# Mutating a nanobody against a DUF2489 domain-containing protein

The target is a DUF2489 domain-containing protein: MISDWTALTALVVSFIAYLEAKKMNKTGEAVQALCSVIDASEKTQTYLQRRAEGAGRDRETEYELAQEWSRAAFIISRINKDLSVRLDQKSQFWRNPETWDAGKGKKVDISLESVKQDAKRLMDSYA

The starting nanobody, numbered sequentially along its chain, is: QVQLQESGGGLVQAGGSLRLSCAASGNILSTYIMGWYRQAPGKEREFVAAITRRGNTAYADSVKGRFTISRDNAKNTVYLQMNSLKPEDTAVYYCASISLQYWGQGTQVTVSS

All structures and binding effects described here come from computation, not from experiment.

Round 1. The binder takes tyrosine in place of Leu29, glutamate in place of Ser30, leucine in place of Ile33 and alanine in place of Ile98, and computed binding drops sharply. Originally, Leu29 (CDR1) touches target Lys43, while Ile33 (CDR1) and Ile98 (CDR3) meet target Ile16. Alanine may be too short for that packing, but the variant cannot be placed reliably, and the starting design remains the incumbent.

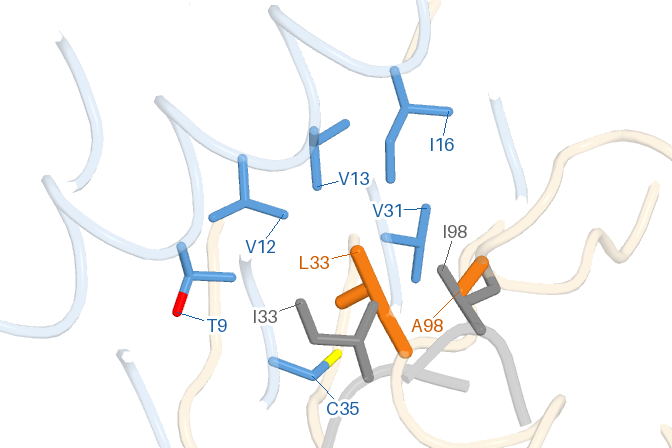
Leucine in place of Ile33 and alanine in place of Ile98 near target Ile16 and Cys35, with old side chains gray, new ones orange and target residues blue. Dashes in these pictures mark polar contacts in a single prediction; some don't hold up in repeat predictions, and the text doesn't count them.

Round 2. Isoleucine in place of Leu29, phenylalanine in place of Ile33, leucine in place of Ala58 and methionine in place of Ile98 are together predicted to be very harmful. The incumbent's Ile33 lies against target Ile16 and Cys35, and its Ala58 (CDR2) against target Val13. Bulkier groups might crowd these sites, though no dependable model shows it.

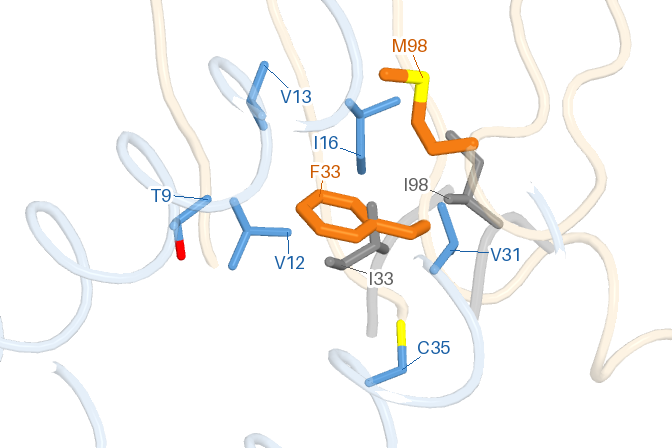
Phenylalanine in place of Ile33 and methionine in place of Ile98, near target Val13, Ile16 and Cys35.

Round 3. With leucine in place of Arg54 in CDR2, computed binding goes up. Arginine rests on target Trp5, whereas leucine lies against target Glu42 and forms a backbone hydrogen bond with it. Binder Asn56 also gains a hydrogen bond to that glutamate, suggesting that the loop settles better. This variant becomes the incumbent.

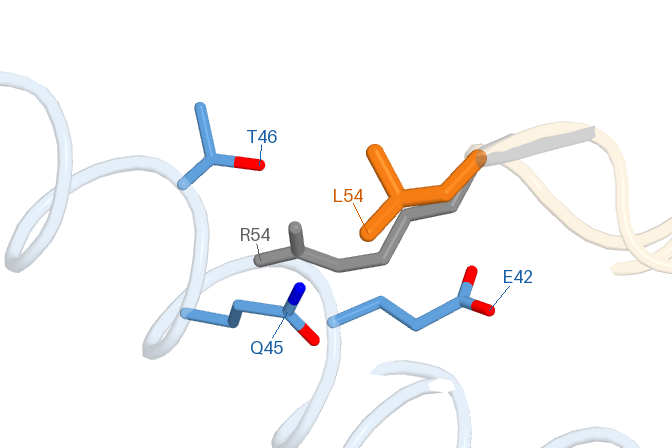
Leucine in place of Arg54 near target Glu42, Gln45 and Thr46, with the old binder overlaid on the new pose.

Round 4. Glycine in place of Ser99 in CDR3 is predicted to destabilize the complex severely. The incumbent's serine hydrogen-bonds to target Asp39. Glycine has no hydroxyl and makes loops more flexible, either of which could explain why no convincing binding mode emerges.

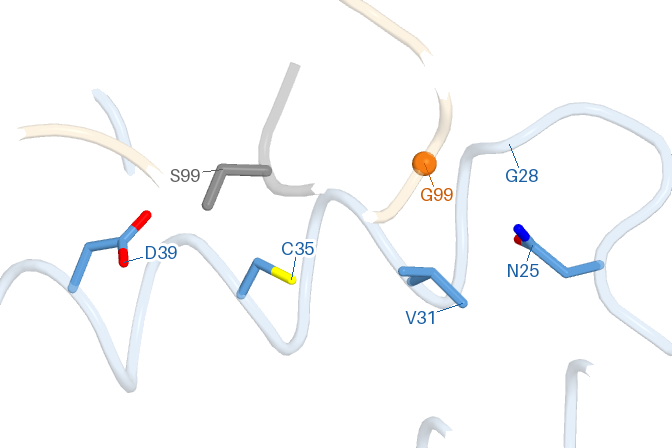
Glycine in place of Ser99, overlaid on the earlier pose near target Cys35 and Asp39.

Round 5. Tyrosine in place of Leu54, isoleucine in place of Ala58, phenylalanine in place of Ile98 and threonine in place of Ser99 lower computed binding. The binder shifts, bringing the tyrosine against target Asp39, Glu42 and Lys43. Binder Arg53 gains a salt bridge to target Asp39, but position 99 loses its hydrogen bond there, and framework Phe47 leaves target Ala17 and Glu20. The gains apparently fail to cover the losses.

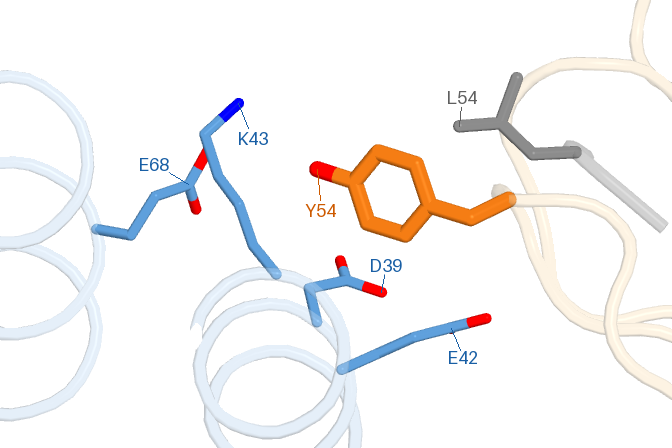
Tyrosine in place of Leu54 near target Asp39, Glu42 and Lys43, with the old binder overlaid on the new pose.

Round 6. Alanine in place of Arg53 in CDR2 sends computed binding far down. Arginine has a hydrogen bond to target Thr46 and a backbone hydrogen bond to target Glu42. The alanine variant has no trustworthy placement, so the long side chain may help seat the loop on this helix.

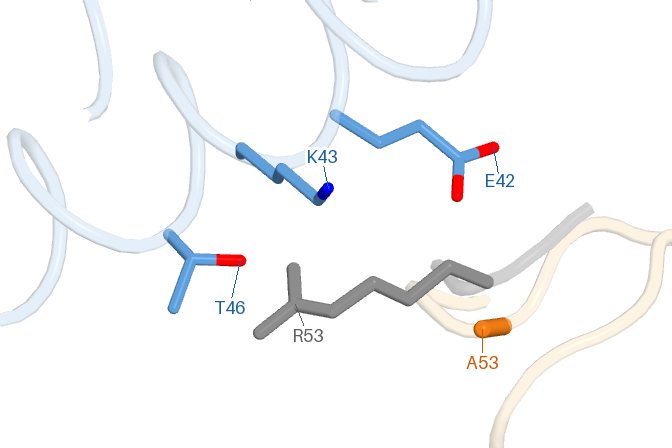
Alanine in place of Arg53, near target Glu42, Lys43 and Thr46.

Round 7. Isoleucine in place of Asn56 in CDR2 is predicted to be very helpful. Asparagine touches target Thr9 and hydrogen-bonds to target Glu42; isoleucine gives up that bond and nestles among target Thr6, Thr9 and Ala10. Their methyl groups plausibly suit a branched hydrocarbon better than an amide. The mutation is carried forward.

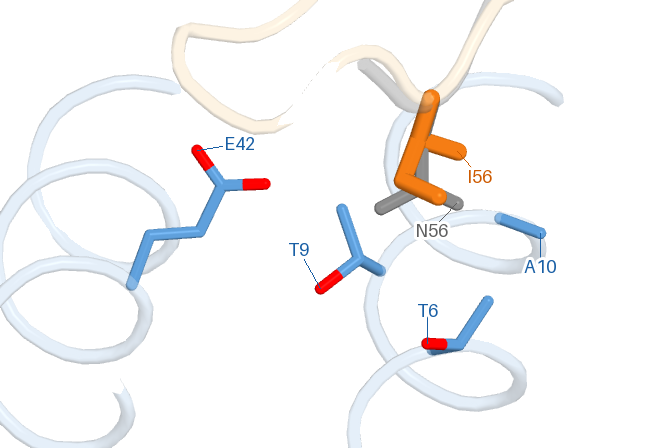
Isoleucine in place of Asn56, near target Thr6, Thr9, Ala10 and Glu42.

Round 8. Valine in place of Leu29, serine in place of Thr31, threonine in place of Ile33 and lysine in place of Arg53 are predicted to stabilize the complex. Thr33 keeps isoleucine's contact with target Cys35 and trades the one with Ile38 for backbone and side-chain hydrogen bonds to target Asp39. Lys53 retains the backbone bond to target Glu42 and lies along Glu42, Lys43 and Thr46, while binder Tyr32 gains a hydrogen bond to target Lys43. Binder Val29 and Ser31 make little or no contact. The richer polar network may explain the gain, though no mutation is isolated. All four enter the incumbent.

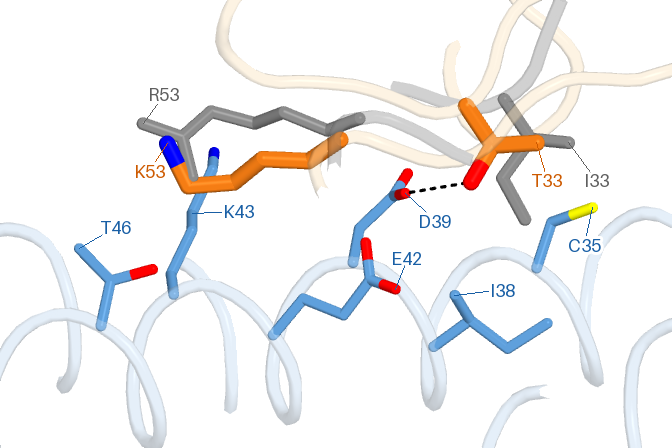
Threonine in place of Ile33 and lysine in place of Arg53, near target Cys35, Asp39, Glu42 and Lys43.

Round 9. Computed binding falls steeply with lysine in place of Tyr32, phenylalanine in place of Leu54, aspartate in place of Leu100 and threonine in place of Gln101. Lys32 forms a salt bridge with target Glu68, as does Asp100 with target Arg71. However, tyrosine's hydrogen bonds to target Lys43 and Glu68 vanish, Lys32 sits near the like charge of Arg71, and binder Ser99 loses a hydrogen bond to that arginine. These costs seem to outweigh the ion pairs.

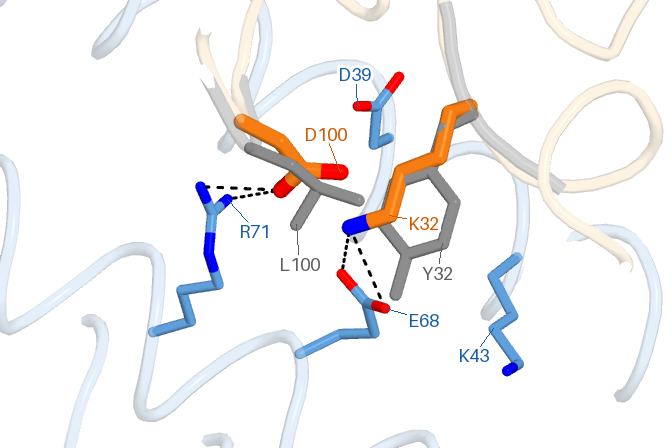
Lysine in place of Tyr32 and aspartate in place of Leu100, near target Glu68 and Arg71.

Round 10. Arginine in place of Ile56 is predicted to be highly harmful. Isoleucine covers target Thr9, Ala10 and Val13, whereas arginine only grazes target Glu42, Gln45 and Thr46. The charged group probably suits the largely nonpolar patch poorly and finds little compensation elsewhere.

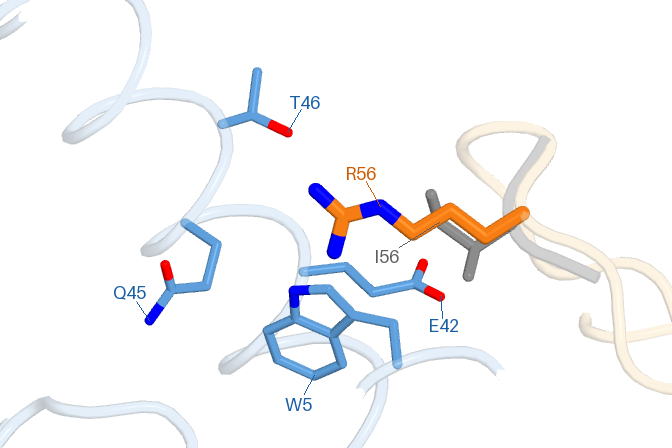
Arginine in place of Ile56 near target Glu42, Gln45 and Thr46, with the old binder overlaid on the new pose.

Round 11. Asparagine in place of Thr33, valine in place of Ile56, isoleucine in place of Thr57 and alanine in place of Ser99 greatly reduce computed binding. In the incumbent, Thr33 and Ser99 hydrogen-bond to target Asp39. Losing their hydroxyls is a plausible cause, but the variant's position is too uncertain to tell.

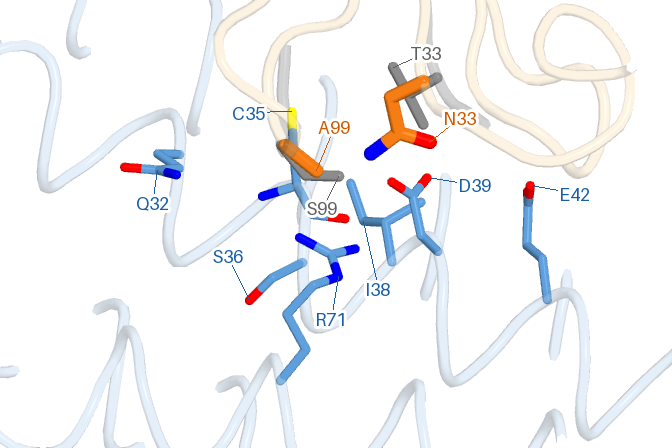
Alanine in place of Ser99 and asparagine in place of Thr33, overlaid on the earlier pose near target Cys35, Asp39 and Arg71.

Round 12. Asparagine in place of Ser31 in CDR1 is predicted to be harmless, with no clear benefit. Serine just brushes target Lys43, and asparagine forms a backbone hydrogen bond with it. This seemingly peripheral bond adds little, and the incumbent keeps serine.

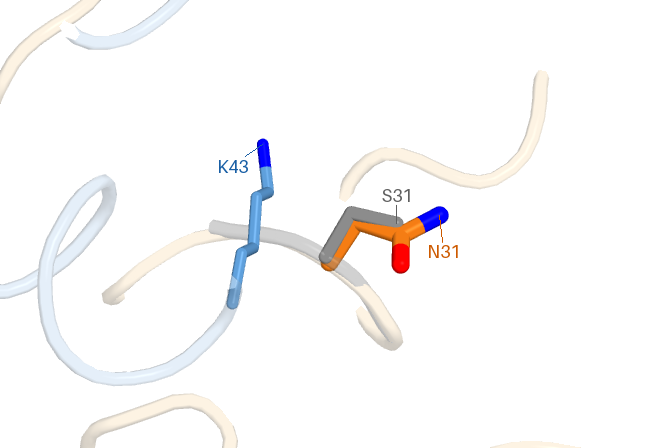
Asparagine in place of Ser31, beside target Lys43.

Round 13. Asparagine in place of Ile56, tyrosine in place of Ile98, leucine in place of Ser99 and glutamine in place of Leu100 are predicted to destabilize the complex greatly. Asn56 hydrogen-bonds to target Thr9 and Glu42 but misses Val13. In CDR3, Tyr98 loses target Val31, Leu99 forfeits serine's hydrogen bonds to target Gln32, Asp39 and Arg71, and Gln100 makes no lasting contact. Both loops probably contribute to the decline.

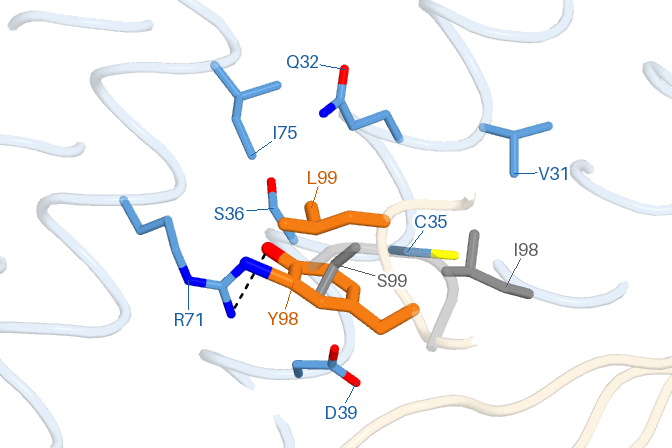
Leucine in place of Ser99 and tyrosine in place of Ile98, near target Val31, Gln32, Asp39 and Arg71.

Round 14. With methionine in place of Tyr32 in CDR1, computed binding goes down. Methionine still touches target Asp39 but lacks tyrosine's packing and hydrogen bonds with target Lys43 and Glu68. Binder Lys53 also loses packing against target Glu42 and Lys43. Hydrophobic bulk alone appears to be a poor substitute for the ring and hydroxyl.

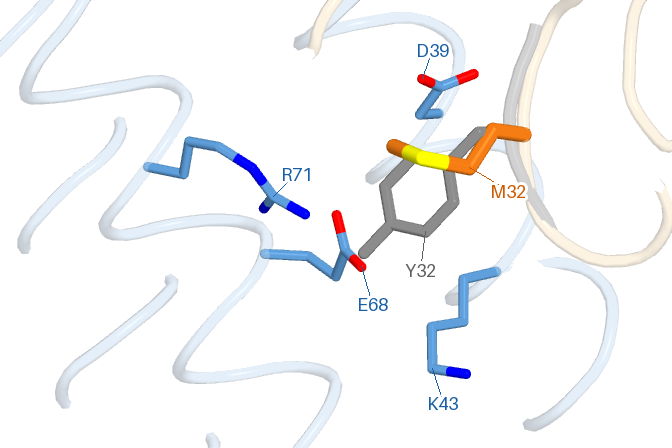
Methionine in place of Tyr32, near target Asp39, Lys43 and Glu68.

Round 15. Valine in place of Thr52 in CDR2 is predicted to be harmful. Valine preserves the contacts with target Thr9 and Ile38 but merely touches target Glu42, to which threonine hydrogen-bonds. Because the side chains have nearly the same shape, the loss points to the hydroxyl.

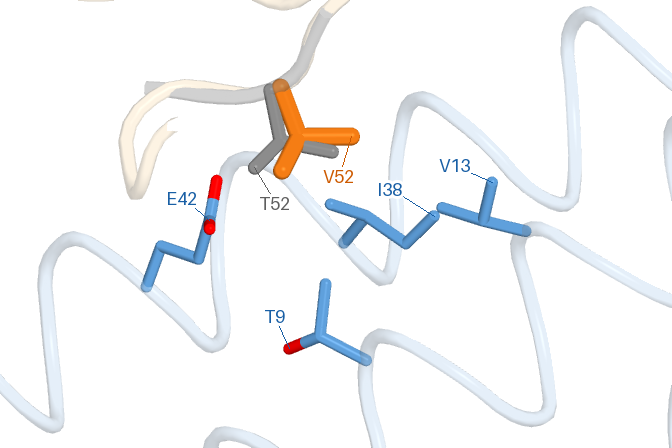
Valine in place of Thr52, near target Thr9, Ile38 and Glu42.

Round 16. Asparagine in place of Tyr32 causes a large fall in computed binding. No reliable arrangement of the complex is found. Although asparagine can hydrogen-bond, it is probably too short to span target Asp39, Lys43 and Glu68 as tyrosine does.

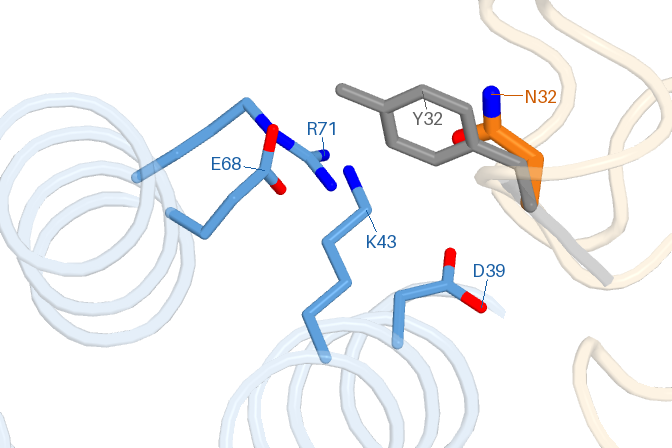
Asparagine in place of Tyr32, overlaid on the earlier pose near target Asp39, Lys43 and Glu68.

Round 17. Threonine in place of Ser31, alanine in place of Lys53, isoleucine in place of Leu54 and glycine in place of Gln101 are predicted to destabilize the complex. Backbone bonds to target Glu42 survive, and Thr31 adds one to target Lys43. Yet Ala53 loses lysine's packing, Ile54 misses target Gln45, Gly101 scarcely reaches target Gln32, and binder Tyr32 loses its bond to target Lys43. Thinner side-chain contact is the likely cost.

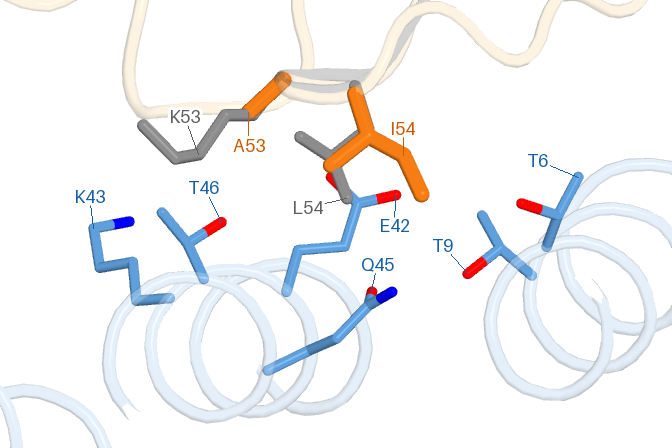
Isoleucine in place of Leu54 and alanine in place of Lys53, near target Glu42, Lys43, Gln45 and Thr46.

Round 18. Aspartate in place of Tyr32, phenylalanine in place of Leu54, arginine in place of Ile56 and tyrosine in place of Ala58 are predicted to be severely harmful. The variant yields no credible pose. Arg56 is already unfavorable alone in round 10, Asp32 could repel target Asp39 and Glu68, and Tyr58 might crowd target Val13.

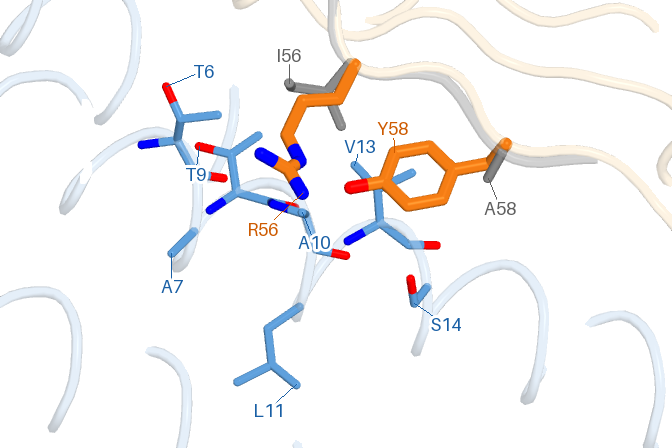
Arginine in place of Ile56 and tyrosine in place of Ala58, overlaid on the earlier pose near target Thr9, Ala10 and Val13.

The best design is the incumbent from round 8, which is predicted to bind far better than the start and has a confidently modelled interface. Its mutated residues are Val29, Ser31, Thr33, Lys53, Leu54 and Ile56: QVQLQESGGGLVQAGGSLRLSCAASGNIVSSYTMGWYRQAPGKEREFVAAITKLGITAYADSVKGRFTISRDNAKNTVYLQMNSLKPEDTAVYYCASISLQYWGQGTQVTVSS

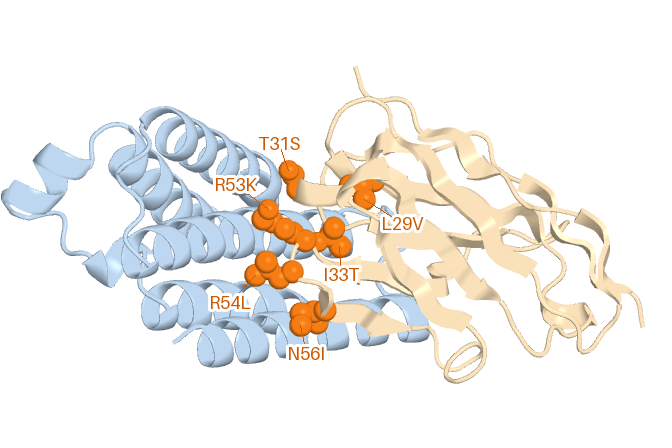
The final complex, with the target pale blue, the binder pale orange and side chains that differ from the start as orange spheres.

The predictions favor a binder that puts hydrocarbon on this target's nonpolar patches and hydroxyls beside its acids. Isoleucine at binder position 56, over target Thr9, Ala10 and Val13, gives the clearest single gain, and leucine at 54 helps beside target Glu42 and Gln45. A long side chain at 53, such as lysine, follows the same helix. Binder Ala58, Ile98 and Leu100 add packing, and framework Tyr37 and Phe47 meet target Glu20, though none of these is tested alone.

The preferred polar residues are binder Tyr32 for target Lys43 and Glu68, binder Thr52 for target Glu42, and binder Ser99 for target Asp39 and Arg71, probably supported by binder Thr33. The predictions argue against removing these hydroxyls, trimming position 53 to alanine or placing arginine at 56. New salt bridges and extra bulk, tried only in combinations, do not make up for the contacts they displace.